# A nanobody against a thioredoxin family protein, side chain by side chain

A phenylalanine sat beside a tyrosine in a loop of the target, a thioredoxin family protein from Pseudomonadota, and together their rings gave the binding site an aromatic patch. A script made substitutions in a nanobody directed at this site, building each mutant on the best design so far, here called the reference. All structures and effects came from calculation, not from experiment.

Target sequence: MPTNPLQLTVYLRRYCHLCHDLLAKLQPYQQQFGLQISEIDIDTDPLLEERYGTLIPVLTDANGEEICHYFLDEAVFTAYLAKIR

Starting nanobody: EVQVVESGGGLVQPGGSLRLSCAASGFTFPFRLYLIAWYRQAPGNQHERVAIIVNDGVTDYRDSVKGRFTISRDNAKNTGYLQMNSLKSEDTAVYYCATELLGAYASPDSEIYWGQGTQVTVSS

Predicted starting complex, target first:
Amino acid sequence: MPTNPLQLTVYLRRYCHLCHDLLAKLQPYQQQFGLQISEIDIDTDPLLEERYGTLIPVLTDANGEEICHYFLDEAVFTAYLAKIR
Amino acid sequence: EVQVVESGGGLVQPGGSLRLSCAASGFTFPFRLYLIAWYRQAPGNQHERVAIIVNDGVTDYRDSVKGRFTISRDNAKNTGYLQMNSLKSEDTAVYYCATELLGAYASPDSEIYWGQGTQVTVSS
């Protein structure tokens, strides 16, 4: 199955204020570019907690490659958006 | 309970410098597991985040202060700092330190802990 480059994932945890901040900063881009953002709670899977627990929030592309973590890196993110157009 | 206390505010001329400190205590986890952020609020305005530093020195800044302000931390002293250079009149505000446990360790009891604020006034 081909991957949809507009399908992005944010790995996060409940009660994480930094995670909420990143999601809020994504919202204008989500609306502008029609992104599909999946939010995955890392506490649902021990492998996700091991992989991402010290890095959340983590934004990944459709292939699971990290775009940024902690803060939305707008330079990196807008470069990603330009590449998938 | 986690407490933070700001210091280092004052009156300074445009172009001057100040260094704010945020002394933290009462942690249930090691201080390095808490992020530190600085916010400011001028009269009649909404408050805004100025700078934030995570446990390993990863930082983010508001565009209007990039290159002029530097956030740092000394985990051995349970203290965060905001070095403010090239100050402008629009930097005049009450500055608040905030801290919270990193999301890696967040729980239903996680809170953002705020200081009382320190006044910074930039005027000629």

Residues were numbered sequentially along each chain, not by an antibody scheme. At the start, the nanobody's CDR2 loop covered the target's aromatic pair, Tyr70 and Phe71. Its CDR3 loop met target Arg13, Tyr15 and His17, while framework Arg49 formed a salt bridge with target Asp21.

## CDR3 and the Arg13 loop

The first mutant combined Gly103→Pro and Ser107→Thr in CDR3. The glycine had made a backbone hydrogen bond to target Arg13, and the serine had only grazed target Tyr15. Predicted binding was greatly improved, and this mutant became the reference. Pro103 kept the hydrogen bond and settled against target Cys16, Leu18 and Ile56, while Thr107 stayed peripheral. The proline was the likelier contributor, since its ring could both cover nonpolar surface and stiffen the loop, but it was not tested alone.

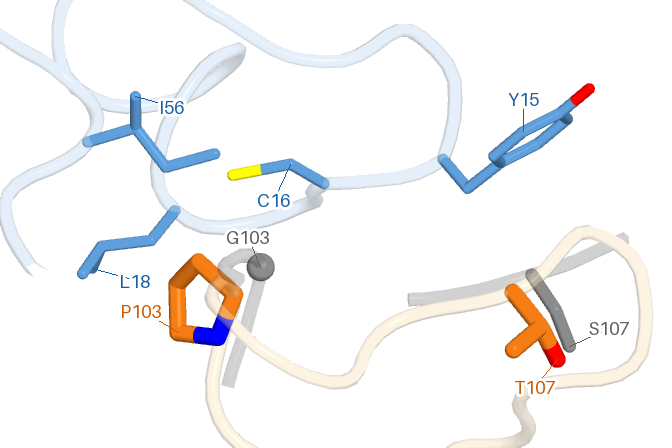
Gly103→Pro and Ser107→Thr, with old side chains in gray, new ones in orange, and target Tyr15, Cys16, Leu18 and Ile56 in blue. Only one of the repeated predictions is pictured each time, with dashes for its possible hydrogen bonds; only those that persist from model to model count as bonds in the text.

Next came Ala104→Tyr and Tyr105→Thr. The backbone of Ala104 had hydrogen-bonded to target Arg13, which Tyr105 had merely brushed. The mutant scored below the reference. Both contacts survived and Tyr104 also reached target Thr54, so no lost interaction explained the decline.

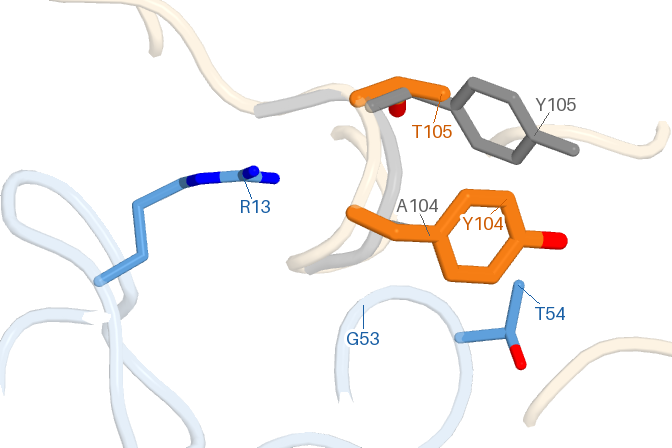
Ala104→Tyr and Tyr105→Thr beside target Arg13, Gly53 and Thr54.

## CDR2 and the aromatic pair

Val54→Glu changed a CDR2 residue that had rested on target Tyr70 and Phe71, while Ala106→Gln changed a CDR3 residue lying against target Tyr15. The calculation strongly disfavored the pair. Gln106 still met Tyr15, but Glu54 retained only Tyr70. Placing a carboxylate against aromatic rings probably cost hydration without offering a charged partner, though the glutamine may have shared the blame.

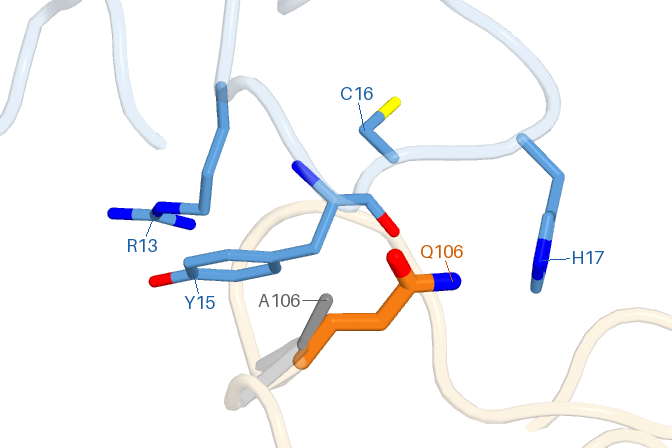
Ala106→Gln with target Arg13, Tyr15, Cys16 and His17.

Farther along CDR2, Val58→Tyr was paired with Thr59→Asn. The valine had touched both rings of the target's aromatic pair, and the threonine had scarcely reached Phe71. Predicted binding was essentially unchanged, so the reference stayed. Tyr58 lay against target His69 and Tyr70, leaving Phe71, and binder Asp60 gained a salt bridge to target Lys25. Gains and losses may have roughly cancelled.

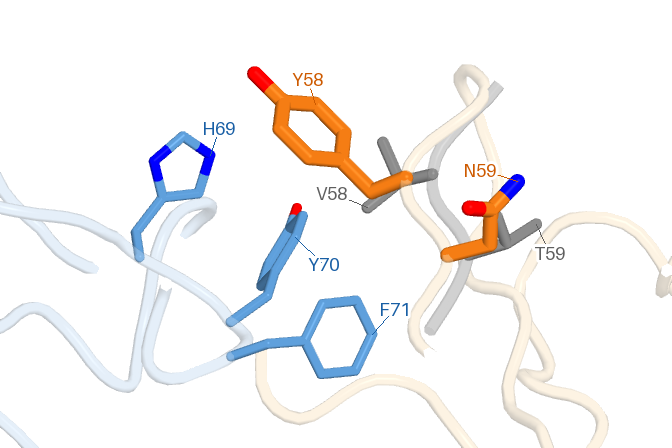
Val58→Tyr and Thr59→Asn near target His69, Tyr70 and Phe71.

## CDR3 between Tyr15 and Thr54

Pro103→Glu and Thr107→Leu replaced the ring lying on target Cys16, Leu18 and Ile56 and a residue at the fringe of target Tyr15. This mutant scored far below the reference. It could not be placed on the target with confidence, so its contacts were unknown. A charge facing that nonpolar patch was one plausible cause.

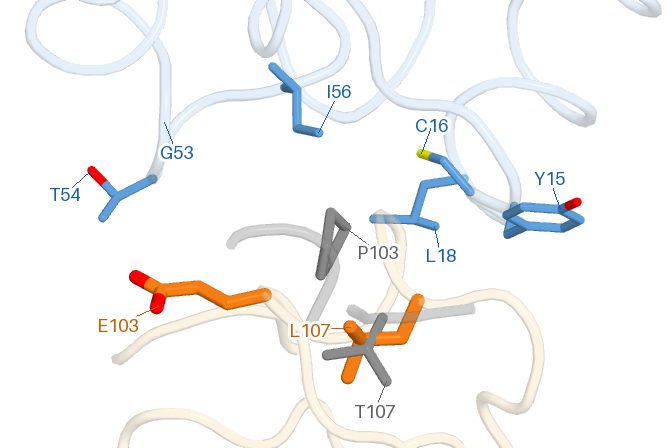
Pro103→Glu and Thr107→Leu, with target residues including Tyr15, Cys16, Leu18 and Ile56.

Another mutant carried Asp60→Leu in CDR2 and Ala104→Gln in CDR3. The aspartate had leaned on target Phe71, and the alanine had held target Arg13 through its backbone. Predicted binding was sharply reduced. Both contacts persisted and Gln104 added target Thr54, but binder Val58 slipped off Phe71. Either substitution might have disturbed how the loops sat.

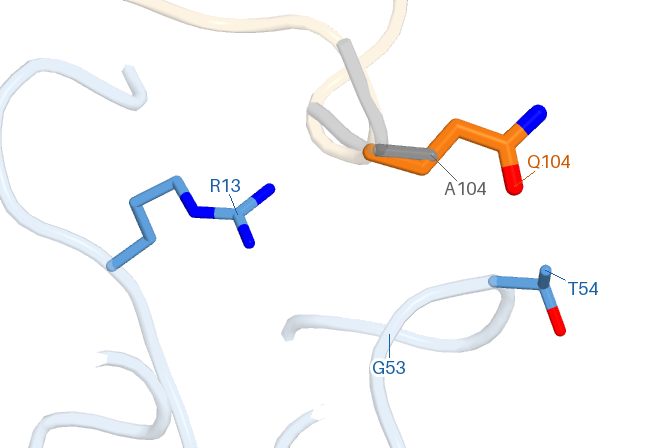
Ala104→Gln beside target Arg13, Gly53 and Thr54.

The same two positions, facing target Phe71 and Arg13, then received Asp60→Arg and Ala104→Arg. The result scored below the reference. Arg60 added a hydrogen bond to the backbone of target Leu72, while Arg104 formed a salt bridge with target Glu49 and lay along Gly53 and Thr54. Binder Leu35 also reached target Leu18, and binder Val58 lost Phe71. The new contacts may not have repaid the cost of ordering and partly burying long, charged side chains.

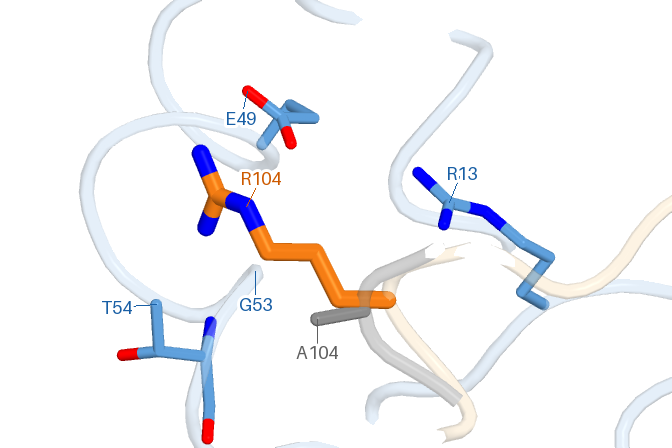
Ala104→Arg among target Arg13, Glu49, Gly53 and Thr54.

Thr59→Val and Pro108→Phe altered a CDR2 residue on the margin of target Phe71 and a CDR3 proline resting against target Tyr15. The calculation had no clear preference, and neither substitution was kept. Val59 remained marginal, and Phe108 only skimmed Tyr15, which suggested that close contact at position 108 was dispensable.

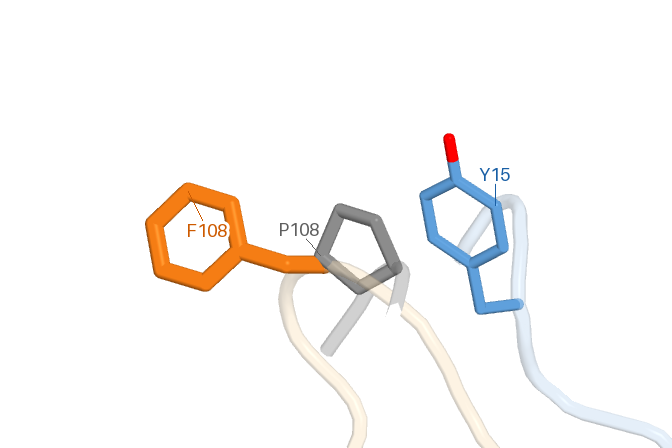
Pro108→Phe next to target Tyr15.

## Around Phe71, His17 and Ile56

Asp60→Tyr came with Glu100→Thr. Asp60 had adjoined target Phe71, while Glu100 in CDR3 had pressed against the target's helical His17 and hydrogen-bonded to it. Predicted binding was greatly reduced, and no reliable arrangement of the complex emerged. Threonine may have been too short to reach the histidine, or tyrosine too bulky for position 60.

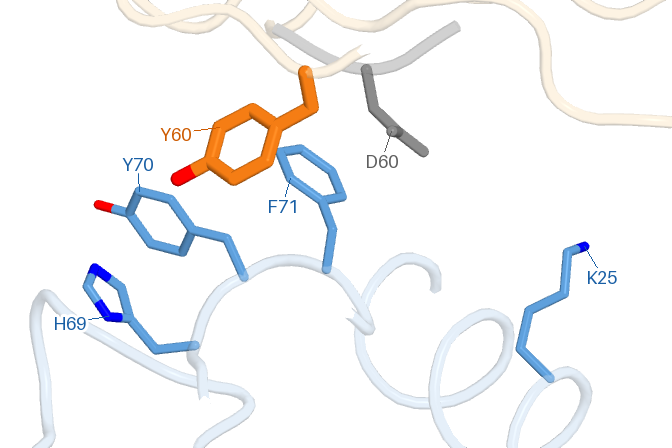
Asp60→Tyr with target Lys25, His69, Tyr70 and Phe71.

Asp60→Gln, beside target Phe71, was combined with Pro103→Gly, which returned the residue on target Cys16, Leu18 and Ile56 to its starting identity. The mutant was heavily disfavored. Gln60 still touched Phe71 and Gly103 still bonded to target Arg13, but the proline's nonpolar contacts were gone. Because Thr107 remained, this supported proline as the source of the earlier gain, although the glutamine prevented a clean test.

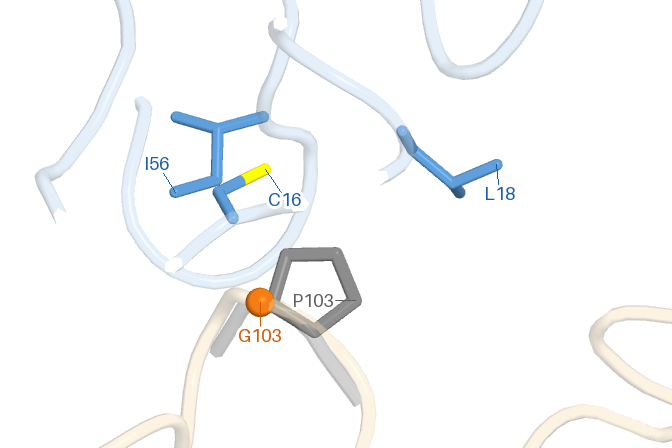
Pro103→Gly at target Cys16, Leu18 and Ile56.

Thr59→Arg and Asp60→Gly changed CDR2 neighbors that had met target Phe71, the former faintly and the latter closely. Predicted binding was reduced. Neither new residue made more than glancing contact with the ring. Removing the side chain at 60 probably gave up useful packing and may have loosened the backbone, while the arginine's part was unclear.

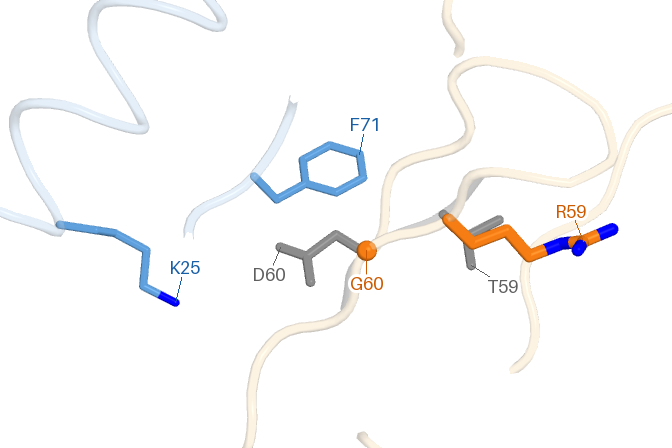
Asp60→Gly and Thr59→Arg near target Lys25 and Phe71.

Ile52→Tyr and Ala106→Asp replaced aliphatic side chains that had sat against target Phe71 and Tyr15, respectively. The pair scored far below the reference. Tyr52 touched target Tyr70 as well as Phe71, and Asp106 stayed on Tyr15, so the contacts alone gave no explanation. Crowding in CDR2 and partial burial of the new charge were both possible.

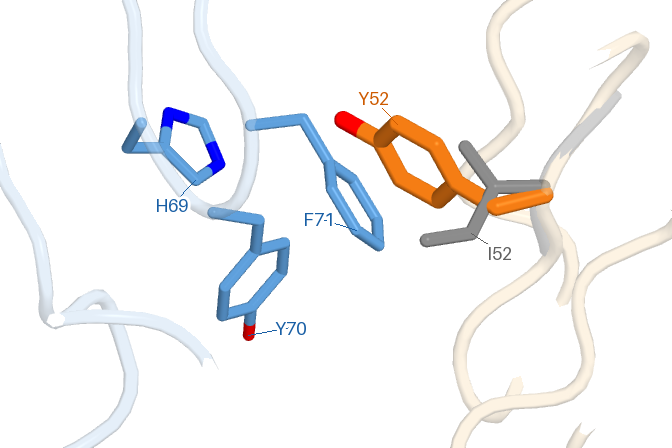
Ile52→Tyr with target His69, Tyr70 and Phe71, the old binder overlaid on the new pose.

Thr59→Asp, at the edge of target Phe71, accompanied Pro103→Phe on the target's Cys16, Leu18 and Ile56 patch. The calculation strongly disfavored this mutant. Phe103 left the patch for target Thr54 and Tyr70 and lost the backbone bond to Arg13. Elsewhere, binder Leu35 and Leu102 reached target Leu18, binder Glu100 bonded to the backbone of target His17, and binder Val58 lost Phe71. Such scattered changes suggested that the large ring did not fit the proline's place and shifted the interface.

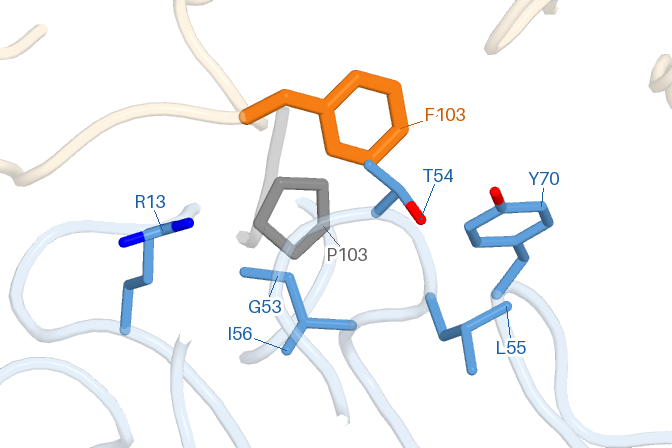
Pro103→Phe with target Arg13, Thr54, Ile56 and Tyr70 among the residues drawn, the old binder superimposed on the new pose.

## The CDR2 edge near Lys25

Asp60→Leu appeared again, now with Tyr105→Arg. The old residues had been close to target Phe71 and in light contact with target Arg13, respectively. Predicted binding was much reduced, although the contacts stayed essentially the same. Both mutants containing Leu60 had now fared badly, hinting that this position preferred a polar group despite its aromatic neighbor.

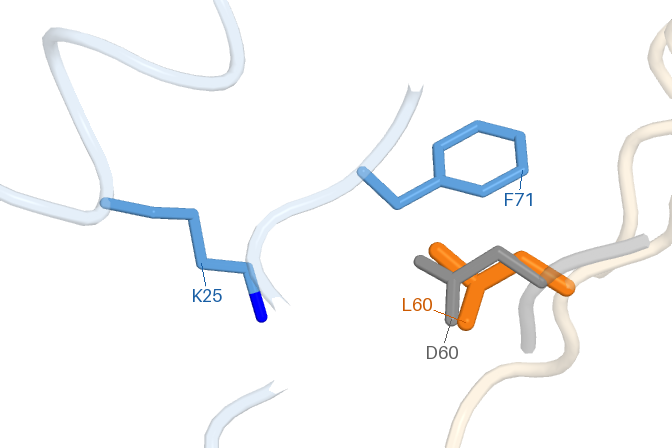
Asp60→Leu beside target Lys25 and Phe71.

Asp60→Asn removed the charge next to target Phe71, and Leu102→Ala trimmed a CDR3 side chain that had no consistent target partner. Predicted binding was improved, and both substitutions passed into the new reference. Asn60 stayed on Phe71, and Ala102 still lacked a steady contact. Binder Asp56 now lay against target Tyr70 and hydrogen-bonded to it, while binder Val58 let go of Phe71. A small resettling of CDR2 may have helped, but neither substitution could be credited alone.

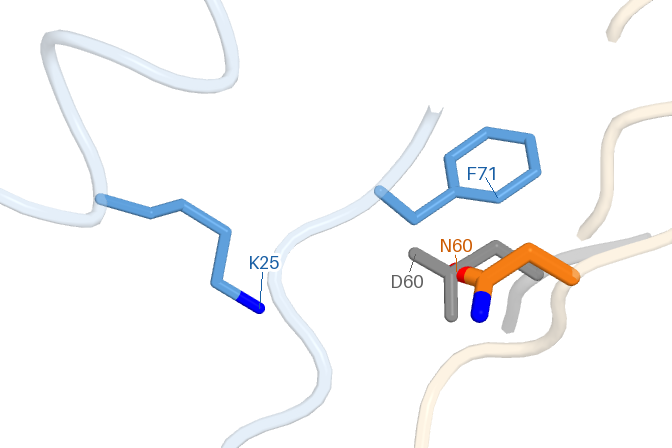
Asp60→Asn beside target Lys25 and Phe71.

## Tyr70 and its neighbors

Val58→Thr and Asn60→Asp changed residues resting on target Tyr70 and Phe71, respectively. The mutant scored about level with the reference and was not carried forward. Both contacts were preserved. Aspartate and asparagine thus seemed similarly acceptable at 60, which raised the possibility that Ala102 had contributed to the preceding gain, unless Thr58 masked a difference.

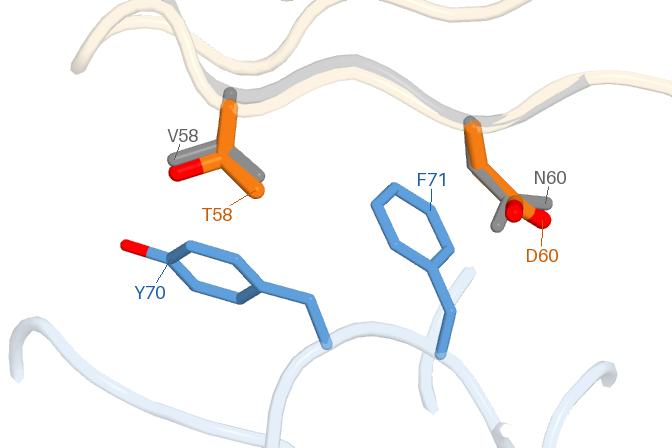
Val58→Thr and Asn60→Asp against target Tyr70 and Phe71.

Asp56→Thr was paired with Pro103→Met. The aspartate had both touched and hydrogen-bonded to target Tyr70, and the proline had covered target Cys16, Leu18 and Ile56. Predicted binding was greatly reduced. Thr56 kept only the hydrogen bond, whereas Met103 retained the proline's contacts and added Tyr70. Binder Val58 regained target Phe71, and binder Ala104 met target Thr54 but lost its backbone bond to Arg13. Methionine may have supplied nonpolar surface without holding the loop's shape, though looser packing at 56 could also have mattered.

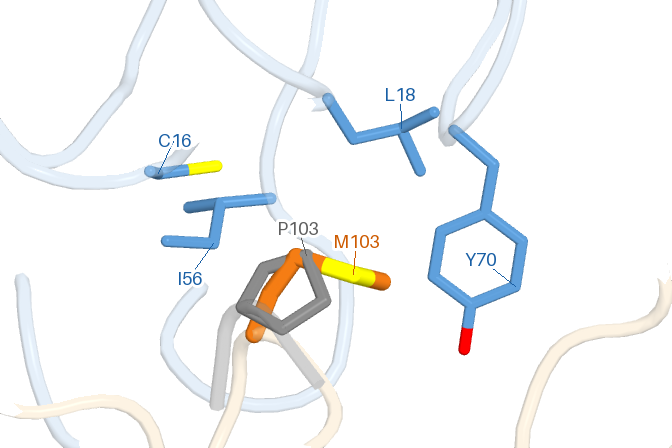
Pro103→Met with target Cys16, Leu18, Ile56 and Tyr70.

## The whole interface

The best design overall carried Asp60→Asn, Leu102→Ala, Gly103→Pro and Ser107→Thr. It scored far above the starting nanobody, and its interface was predicted with moderate confidence.

Final nanobody: EVQVVESGGGLVQPGGSLRLSCAASGFTFPFRLYLIAWYRQAPGNQHERVAIIVNDGVTNYRDSVKGRFTISRDNAKNTGYLQMNSLKSEDTAVYYCATELAPAYATPDSEIYWGQGTQVTVSS

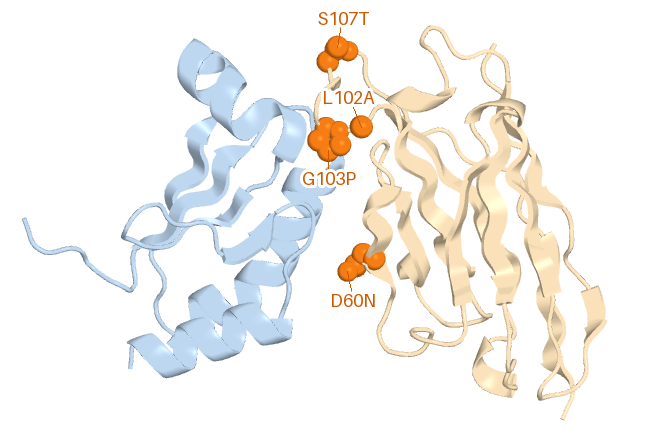
The final complex, with the target in pale blue, the binder in pale orange and side chains that differ from the start as orange spheres.

In CDR3, the predictions favored proline at binder position 103, covering target Cys16, Leu18 and Ile56, with backbone hydrogen bonds from 103 and 104 to target Arg13. Mutants with glycine, glutamate, phenylalanine or methionine at 103 all scored far lower. Alanine was preferred at 104 and 106, where every larger replacement belonged to a disfavored mutant. Binder Glu100 and Ile112 on target His17, and binder Arg49 on target Asp21, also remained in the best design, although Ile112 and Arg49 were never varied.

In CDR2, the predictions favored aliphatic Ile52 and Val54 against the target's aromatic pair, Asp56 hydrogen-bonded to target Tyr70, and a short polar residue, asparagine or aspartate, at 60. Binder positions 58, 59 and 108 tolerated some change. Since substitutions always came in pairs, each of these preferences was an inference. Taken together, they argued against new negative charges on the target's nonpolar surfaces, against long or hydrophobic side chains or glycine at 60, and against adding bulk merely to make more contacts.